# Tuning a minibinder against a quinoa SCP domain

The target is an SCP domain-containing protein from quinoa, Chenopodium quinoa, and the sequence here may be one domain of it. The binding site spans strands, helices and loops, mixing aromatic side chains with charged ones.

Target sequence: MSSYAYESRTYSYSPPYHGSPHISPAQPTSDIDLYMKVQNDARNVVGVPPLSWDNRLAAYAQWWANQRPYDCALQHSRGPYGENIFWGSGGSDWSPAFAAQYWVDEKKWYDYNSNSCAYGKDCGHYTQIVWKSSTRVGCAKVVCYNGRGVFITCNYDPPGNYIGSRPY

Starting minibinder, 81 residues: QLKLRFSMLKGSSKGVVRVTMPDKNGKEVVLFVSFDPKKKSSSEVQKLALSIYFSGLSEEEIVERFKENGLKVKVLTEEER

Folding the sequences together gives this model.
Amino acid sequence: MSSYAYESRTYSYSPPYHGSPHISPAQPTSDIDLYMKVQNDARNVVGVPPLSWDNRLAAYAQWWANQRPYDCALQHSRGPYGENIFWGSGGSDWSPAFAAQYWVDEKKWYDYNSNSCAYGKDCGHYTQIVWKSSTRVGCAKVVCYNGRGVFITCNYDPPGNYIGSRPY
Amino acid sequence: QLKLRFSMLKGSSKGVVRVTMPDKNGKEVVLFVSFDPKKKSSSEVQKLALSIYFSGLSEEEIVERFKENGLKVKVLTEEER
Repeated sequence: MSSYAYESRTYSYSPPYHGSPHISPAQPTSDIDLYMKVQNDARNVVGVPPLSWDNRLAAYAQWWANQRPYDCALQHSRGPYGENIFWGSGGSDWSPAFAAQYWVDEKKWYDYNSNSCAYGKDCGHYTQIVWKSSTRVGCAKVVCYNGRGVFITCNYDPPGNYIGSRPY
Repeated sequence: QLKLRFSMLKGSSKGVVRVTMPDKNGKEVVLFVSFDPKKKSSSEVQKLALSIYFSGLSEEEIVERFKENGLKVKVLTEEER
């Protein structure tokens, strides 16, 4: 499925290696379950079919997360996918379930009838999670060096959050 | 603990980061910090938020410190959280 032209046009990643994209080791199954349960519970509440875990999206997410250990910067990859990112300060164990719930909690400021977010707030992590036409997700987590924190990213395909469109 | 999140909105011209940190009394403060992504990045907001976090400030001082750095701030009330 195509993304907006500016996302497609502006980004590719091409780390050189043995003829295929870098594929990071898979997440522990327990982490996958935590990402999926929180997000799919939110989708179930609004009657949207569940997301499926996608190992290619997870490899993309892991590649991006692996660029962050030295600076732990809260920064989007600017690829062709929908993307939710999270950072928590060092000295704490930030979990997949916590990050996903932190994104889902934006529902409390989202008004479905007007398709709008309360003034001064942001609901875009929630709306991506419940975006009906997004069918696949992959996520990754890195614990950054030198106590710099934990970076978590999830990627969605097809991407959601088109301005003027409802998530469901 | 200091927590941040940032989304990429398709076609949006504004950046918003939700910041959650304790004030000097340990009370959780939740803020939305708005910025012009052509002038500041979310990682710059992240660094500022971390500096503020380690300064051990009151809610009012936290807000003022973001404003002094040219950022718009919306503080959530207890009810809004």

Every structure and outcome below comes from computer prediction, not from the bench. Each trial makes substitutions in the parent, the best binder so far, and is judged against it.

## Trial 1: phenylalanine 32 to aspartate

Can the binder's third strand trade a ring for an acid?

Result: Predicted affinity is much lower, with no reliable pose. Phe32 rests against the target's Trp109, Lys121 and Asp122. Aspartate probably sacrifices that packing while bringing negative charge near Asp122.

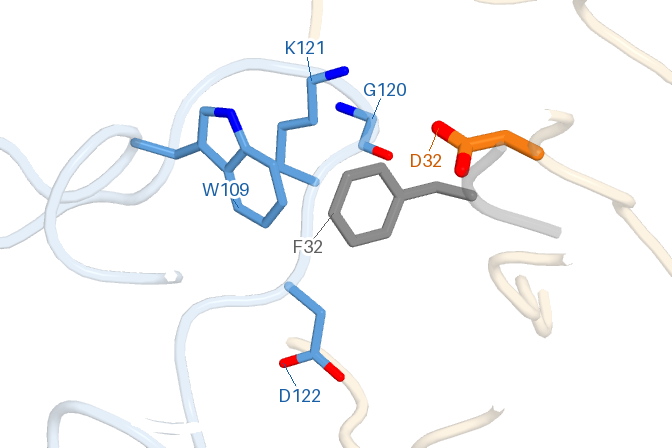
Phenylalanine 32 to aspartate near Trp109, Lys121 and Asp122, with the old side chain gray, the new one orange and target residues blue. The close-ups each come from a single predicted structure, whose polar contacts are dashed; the text follows the consensus of the predictions, so the two can differ.

## Trial 2: leucine 4 to phenylalanine, lysine 10 to isoleucine

What do greasier residues at both ends of the first strand do?

Result: The pair lowers predicted affinity. Leu4 packs against the target's Leu74 and Trp87 and pairs with Trp87's backbone, whereas Phe4 only grazes Ser89. As the pose shifts, binder position 10 leaves the target's Pro159, Asn161 and Tyr162 for His76. Either substitution could be responsible.

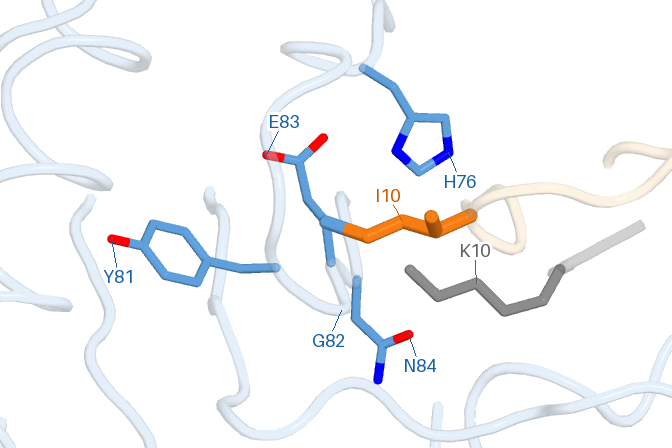
Lysine 10 to isoleucine, with target His76, Tyr81 and Glu83.

## Trial 3: leucine 4 to phenylalanine, phenylalanine 6 to leucine

What if these residues swap places?

Result: Predicted affinity is far lower, and no dependable pose emerges. Both original side chains touch the target's Leu74, with Phe6 also covering His76 and Ile85. The swap preserves composition, suggesting that shape matters here.

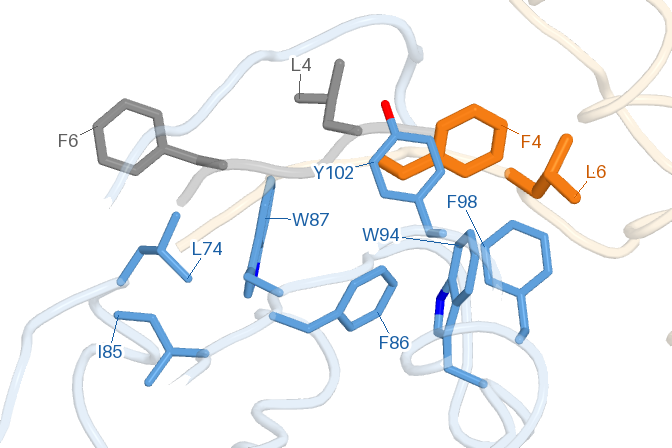
Leucine 4 to phenylalanine and phenylalanine 6 to leucine, with target Leu74, Ile85 and Trp87.

## Trial 4: lysine 3 to glycine

How does removing this side chain play out?

Result: It leaves predicted affinity much lower and the pose uncertain. Lys3 lies against the target's Phe86, Trp94, Phe98 and Tyr102. In this parent, glycine probably leaves that aromatic patch uncovered.

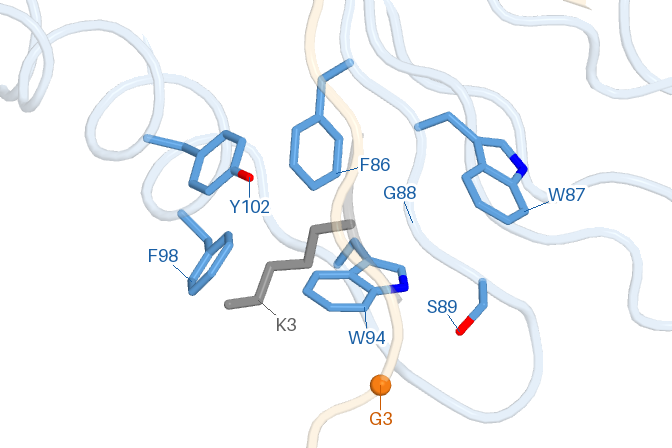
Lysine 3 to glycine, with target Phe86, Trp94, Phe98 and Tyr102.

## Trial 5: phenylalanine 6 to threonine

Does a small polar residue suit the first strand?

Result: Predicted affinity is sharply lower, without a trustworthy pose. Threonine favors strands, but may be too short to replace Phe6 across the target's Leu74, His76 and Ile85.

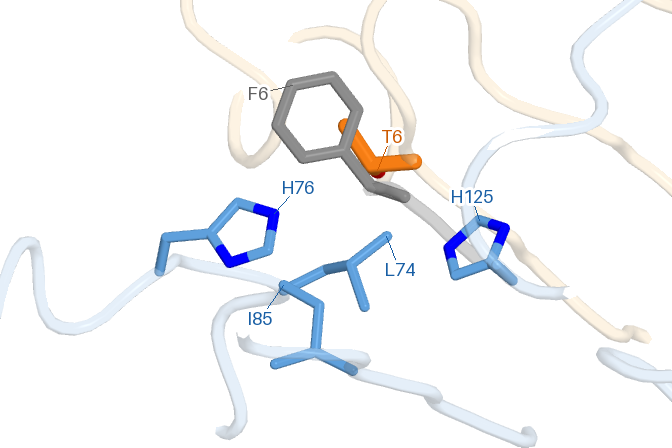
Phenylalanine 6 to threonine, with target Leu74, His76, Ile85 and His125.

## Trial 6: arginine 5 to histidine, arginine 18 to asparagine

What happens when both arginines become shorter residues?

Result: Predicted affinity ends up far lower, with no convincing placement. Arg5 forms salt bridges with the target's Glu106 and Asp122, while Arg18 hydrogen-bonds to Tyr102 and leans on Trp109. Lost reach and charge are plausible causes, though the substitutions cannot be separated.

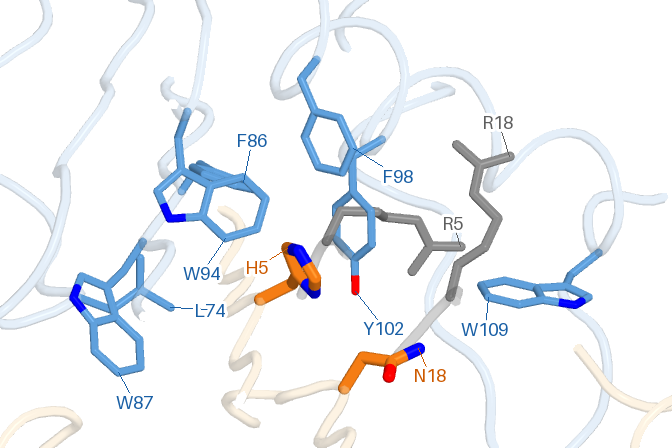
Arginine 5 to histidine and arginine 18 to asparagine, with target Tyr102 and Trp109.

## Trial 7: phenylalanine 54 to glutamate

What does an acid do in the binder's helix?

Result: Predicted affinity is higher, and this becomes the parent. Neither residue touches the target consistently. Elsewhere, the binder's Arg5 loses its salt bridge and Ser7 its hydrogen bond to the target's Asp122. The contacts do not explain the gain.

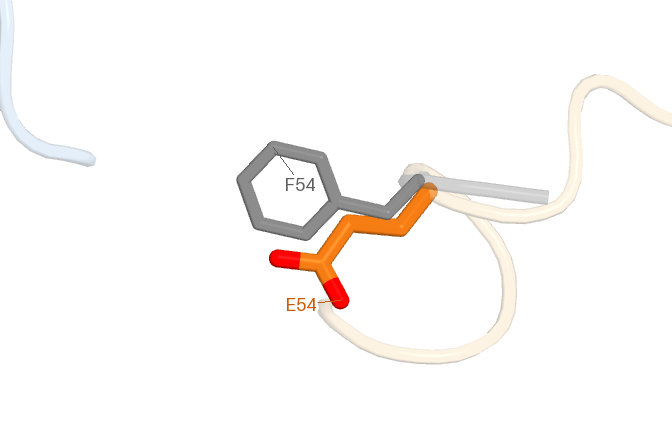
Phenylalanine 54 to glutamate, with no target residue close enough to draw.

## Trial 8: lysine 3 to arginine, leucine 4 to glutamine, phenylalanine 6 to tyrosine

How does a more polar opening segment fare?

Result: Together these give much lower predicted affinity. The parent's residues touch the target's Trp94, Trp87 and Leu74, respectively. In the variant's different pose, Arg3 and Tyr6 lack lasting contacts, and Gln4 meets the target's Tyr162. Added polarity may fit the hydrophobic surface poorly.

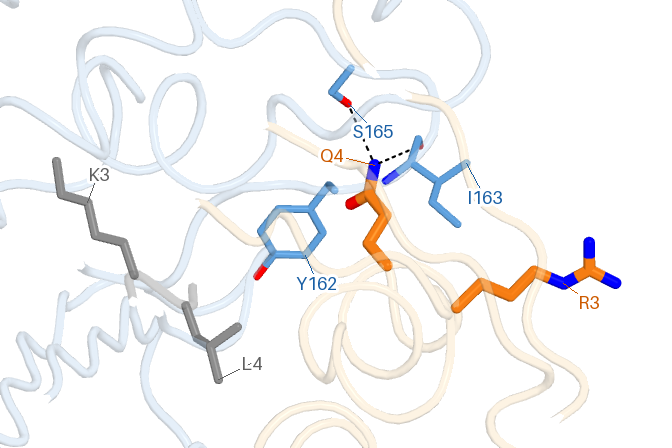
Lysine 3 to arginine and leucine 4 to glutamine, with target Tyr162, Ile163 and Ser165.

## Trial 9: lysine 3 to arginine

What does this substitution do alone?

Result: Predicted affinity is essentially unchanged, so the parent stays. Arg3 extends lysine's contact with the target's Trp94 to Phe86, Phe98 and Tyr102, but extra contacts bring no clear benefit. Trial 8's loss therefore probably involves its other substitutions.

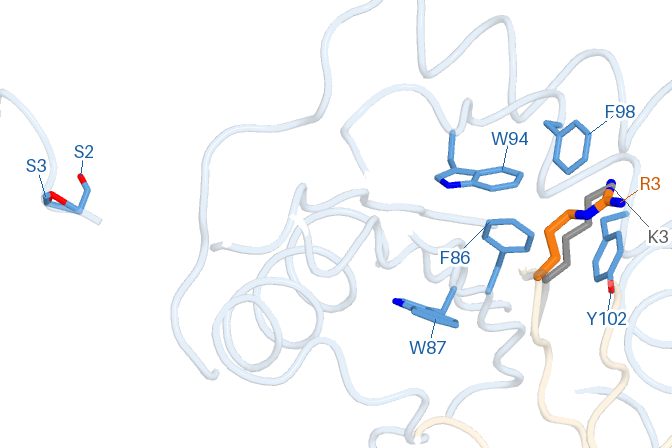
Lysine 3 to arginine, with target Phe86, Trp94, Phe98 and Tyr102.

## Trial 10: serine 7 to aspartate

Is there room for a charge midway along the first strand?

Result: Predicted affinity is much lower. Ser7 sits against the target's His125, but Asp7 merely brushes His76 in a shifted pose. Repulsion from the target's nearby Asp122 is one possible cause.

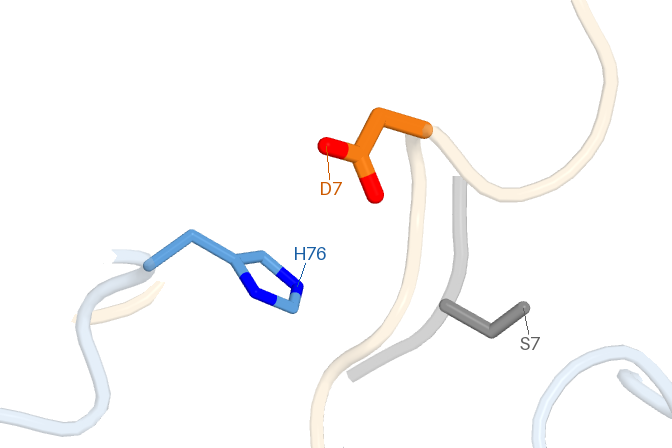
Serine 7 to aspartate, with target His76.

## Trial 11: proline 22 to phenylalanine, glutamate 28 to methionine

How do hydrophobic substitutions in the second and third strands fare?

Result: The variant has far lower predicted affinity. Neither position holds a target contact before or after, yet the pose moves and the binder's Glu80 stops packing on the target's Lys121. The effect may be indirect.

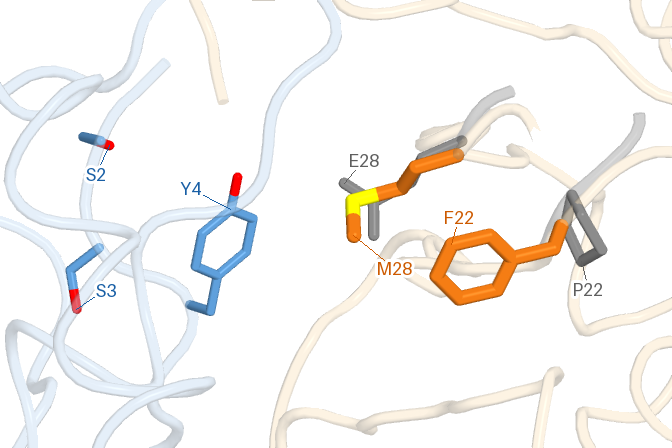
Proline 22 to phenylalanine and glutamate 28 to methionine, with target Ser2, Ser3 and Tyr4.

## Trial 12: proline 22 to tryptophan

What about a larger ring here, on its own?

Result: Predicted affinity is again much lower. Trp22 finds no stable target contact, and the same shift in pose and loss of Glu80 packing are reported. Proline may help shape the binder in a way that bulky aromatics cannot.

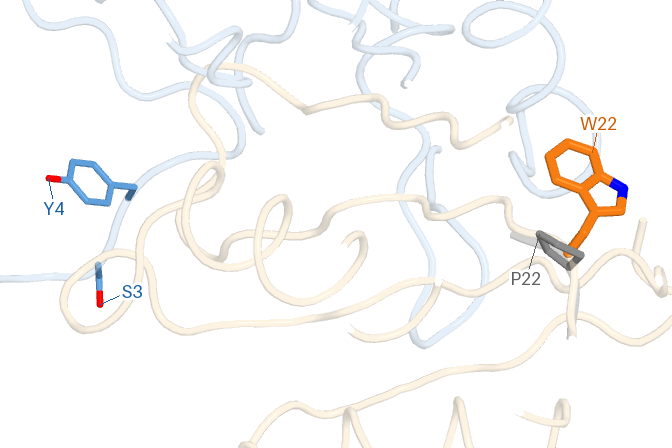
Proline 22 to tryptophan, with target Ser3 and Tyr4.

## Trial 13: threonine 20 to isoleucine, glutamate 80 to histidine

What follows from replacing a hydroxyl and an acid?

Result: Much lower predicted affinity follows. Ile20 touches the target's Tyr102 but cannot make threonine's hydrogen bond. His80 loses glutamate's salt bridge to the target's Lys121 and hardly reaches Trp109. Either loss could matter.

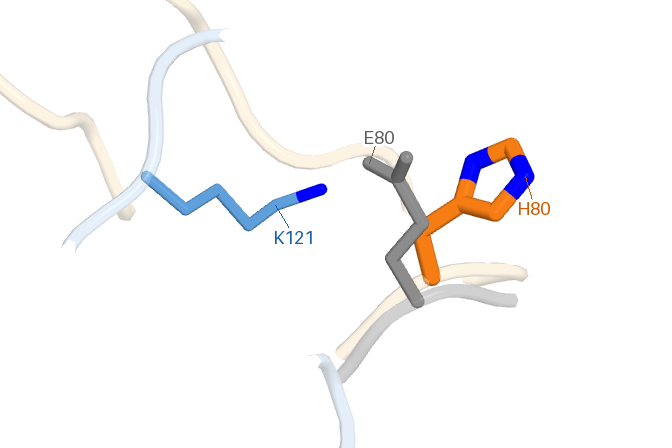
Glutamate 80 to histidine, with target Lys121.

## Trial 14: leucine 4 to isoleucine, phenylalanine 6 to methionine, methionine 8 to glutamate

How does the binder respond to changes at alternating positions?

Result: Predicted affinity is higher, and all three substitutions enter the parent. Ile4 keeps the packing on the target's Trp87 and adds backbone pairing with Ser89. Met6 retains the target's Leu74 while also packing and pairing with Trp87. Met8 only skims the target's His76, but Glu8 lies against Leu74, His76 and Ile85.

Positions 6 and 8 now do what 4 and 6 did in the starting binder, suggesting that the strand has slid by two residues. No single substitution can take the credit.

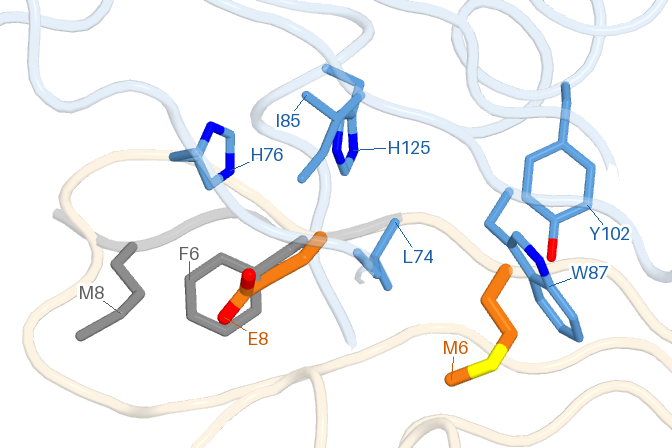
Phenylalanine 6 to methionine and methionine 8 to glutamate, with target Leu74, His76, Ile85 and Trp87.

## Trial 15: arginine 18 to glutamate

What does reversing this charge do?

Result: It makes predicted affinity far lower. Arg18 packs on the target's Tyr102 and Trp109 and forms a salt bridge with Glu106. Glu18 still hydrogen-bonds to Tyr102, but sits near Glu106 and probably repels it. The pose shifts, and the binder's Ile4 loses its backbone pairing.

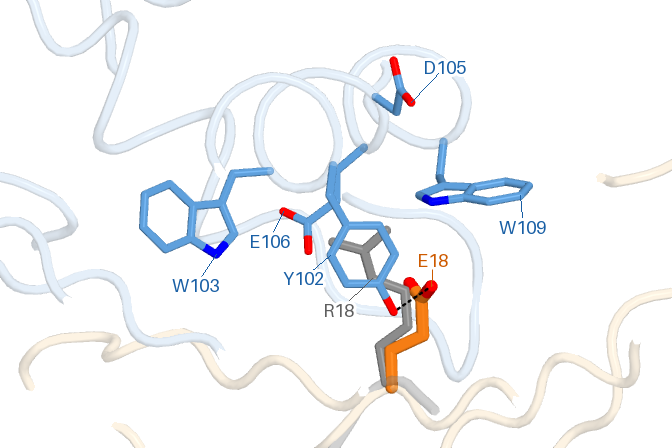
Arginine 18 to glutamate, with target Tyr102, Glu106 and Trp109.

## Trial 16: lysine 3 to glycine, leucine 9 to tyrosine

How does removing one side chain combine with enlarging another?

Result: The combination has higher predicted affinity and becomes the parent. Tyr9 keeps leucine's packing on the target's Asp122 and Gly124, adds packing on His125, and hydrogen-bonds to Asp122. Gly3 trades packing on the target's Gly91 and Trp94 for a backbone hydrogen bond to Ser92. The binder's Glu8 and Lys10 gain backbone pairing with the target's Ile85 and Glu83.

Neither substitution is tested alone in this parent. Glycine may be tolerated now, unlike in trial 4, because the binder's Arg5 has taken over the aromatic patch.

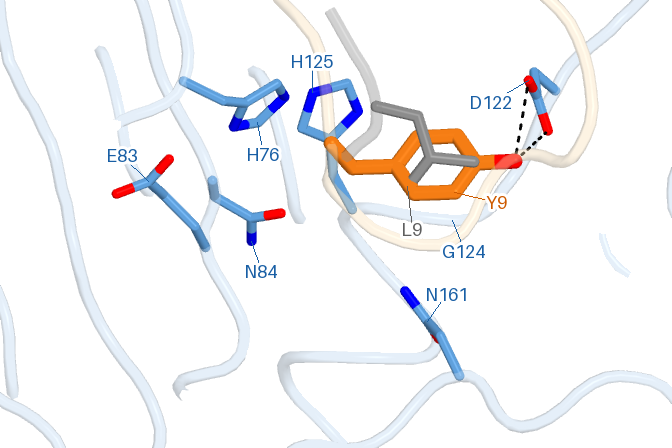
Leucine 9 to tyrosine, with target His76, Asp122, Gly124 and His125.

## Trial 17: tyrosine 9 to isoleucine, glutamine 46 to glutamate

What do a branched residue in the strand and an acid in the helix do?

Result: Predicted affinity is lower. Ile9 preserves tyrosine's packing but loses its hydrogen bonds, including that to the target's Asp122. Glu46 gains a hydrogen bond to the target's Trp87 but loses glutamine's bond to the Cys72 backbone, probably because it lacks the amide donor. Backbone pairing at binder positions 8 and 10 also disappears. The blame cannot be divided.

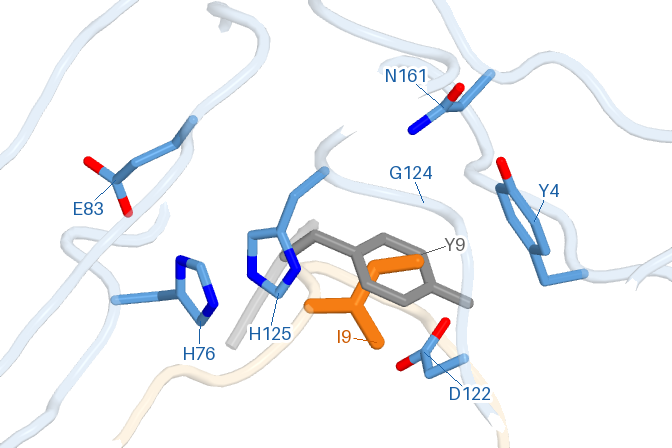
Tyrosine 9 to isoleucine, with target Asp122, Gly124 and His125.

## The final design

The best design is trial 16's, carrying Gly3, Ile4, Met6, Glu8, Tyr9 and Glu54. Its predicted affinity is far higher than the starting binder's, and its interface is modelled with confidence.

Final sequence: QLGIRMSEYKGSSKGVVRVTMPDKNGKEVVLFVSFDPKKKSSSEVQKLALSIYESGLSEEEIVERFKENGLKVKVLTEEER

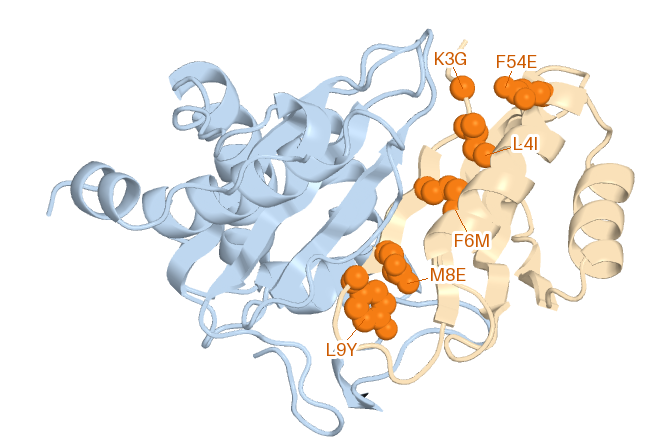
The final complex, with the target pale blue, the binder pale orange and side chains that differ from the start as orange spheres.

## What this target wants from a binder

The predictions favor a binder strand that pairs with the target's backbone at Glu83, Ile85, Trp87 and Ser89. Along it, hydrophobic Ile4 and Met6 cover the target's Trp87 and Leu74, and Glu8 lies over His76 and Ile85. The long Arg5 spans the target's aromatic patch around Phe98, small neutral Ser7 meets His125, and Tyr9 offers a ring and a hydrogen bond to Asp122.

Beyond the strand, they favor positive Arg18 beside the target's Glu106 and aromatic Phe32 against Trp109. Combined trials give weaker support to Thr20's hydroxyl at the target's Tyr102, Gln46's amide at Cys72 and Glu80's charge at Lys121.

They disfavor acids at binder positions 7, 18 and 32, and bulky rings in place of Pro22. Lessons along the first strand seem to depend on its alignment, so a substitution that fares poorly in one parent may suit another.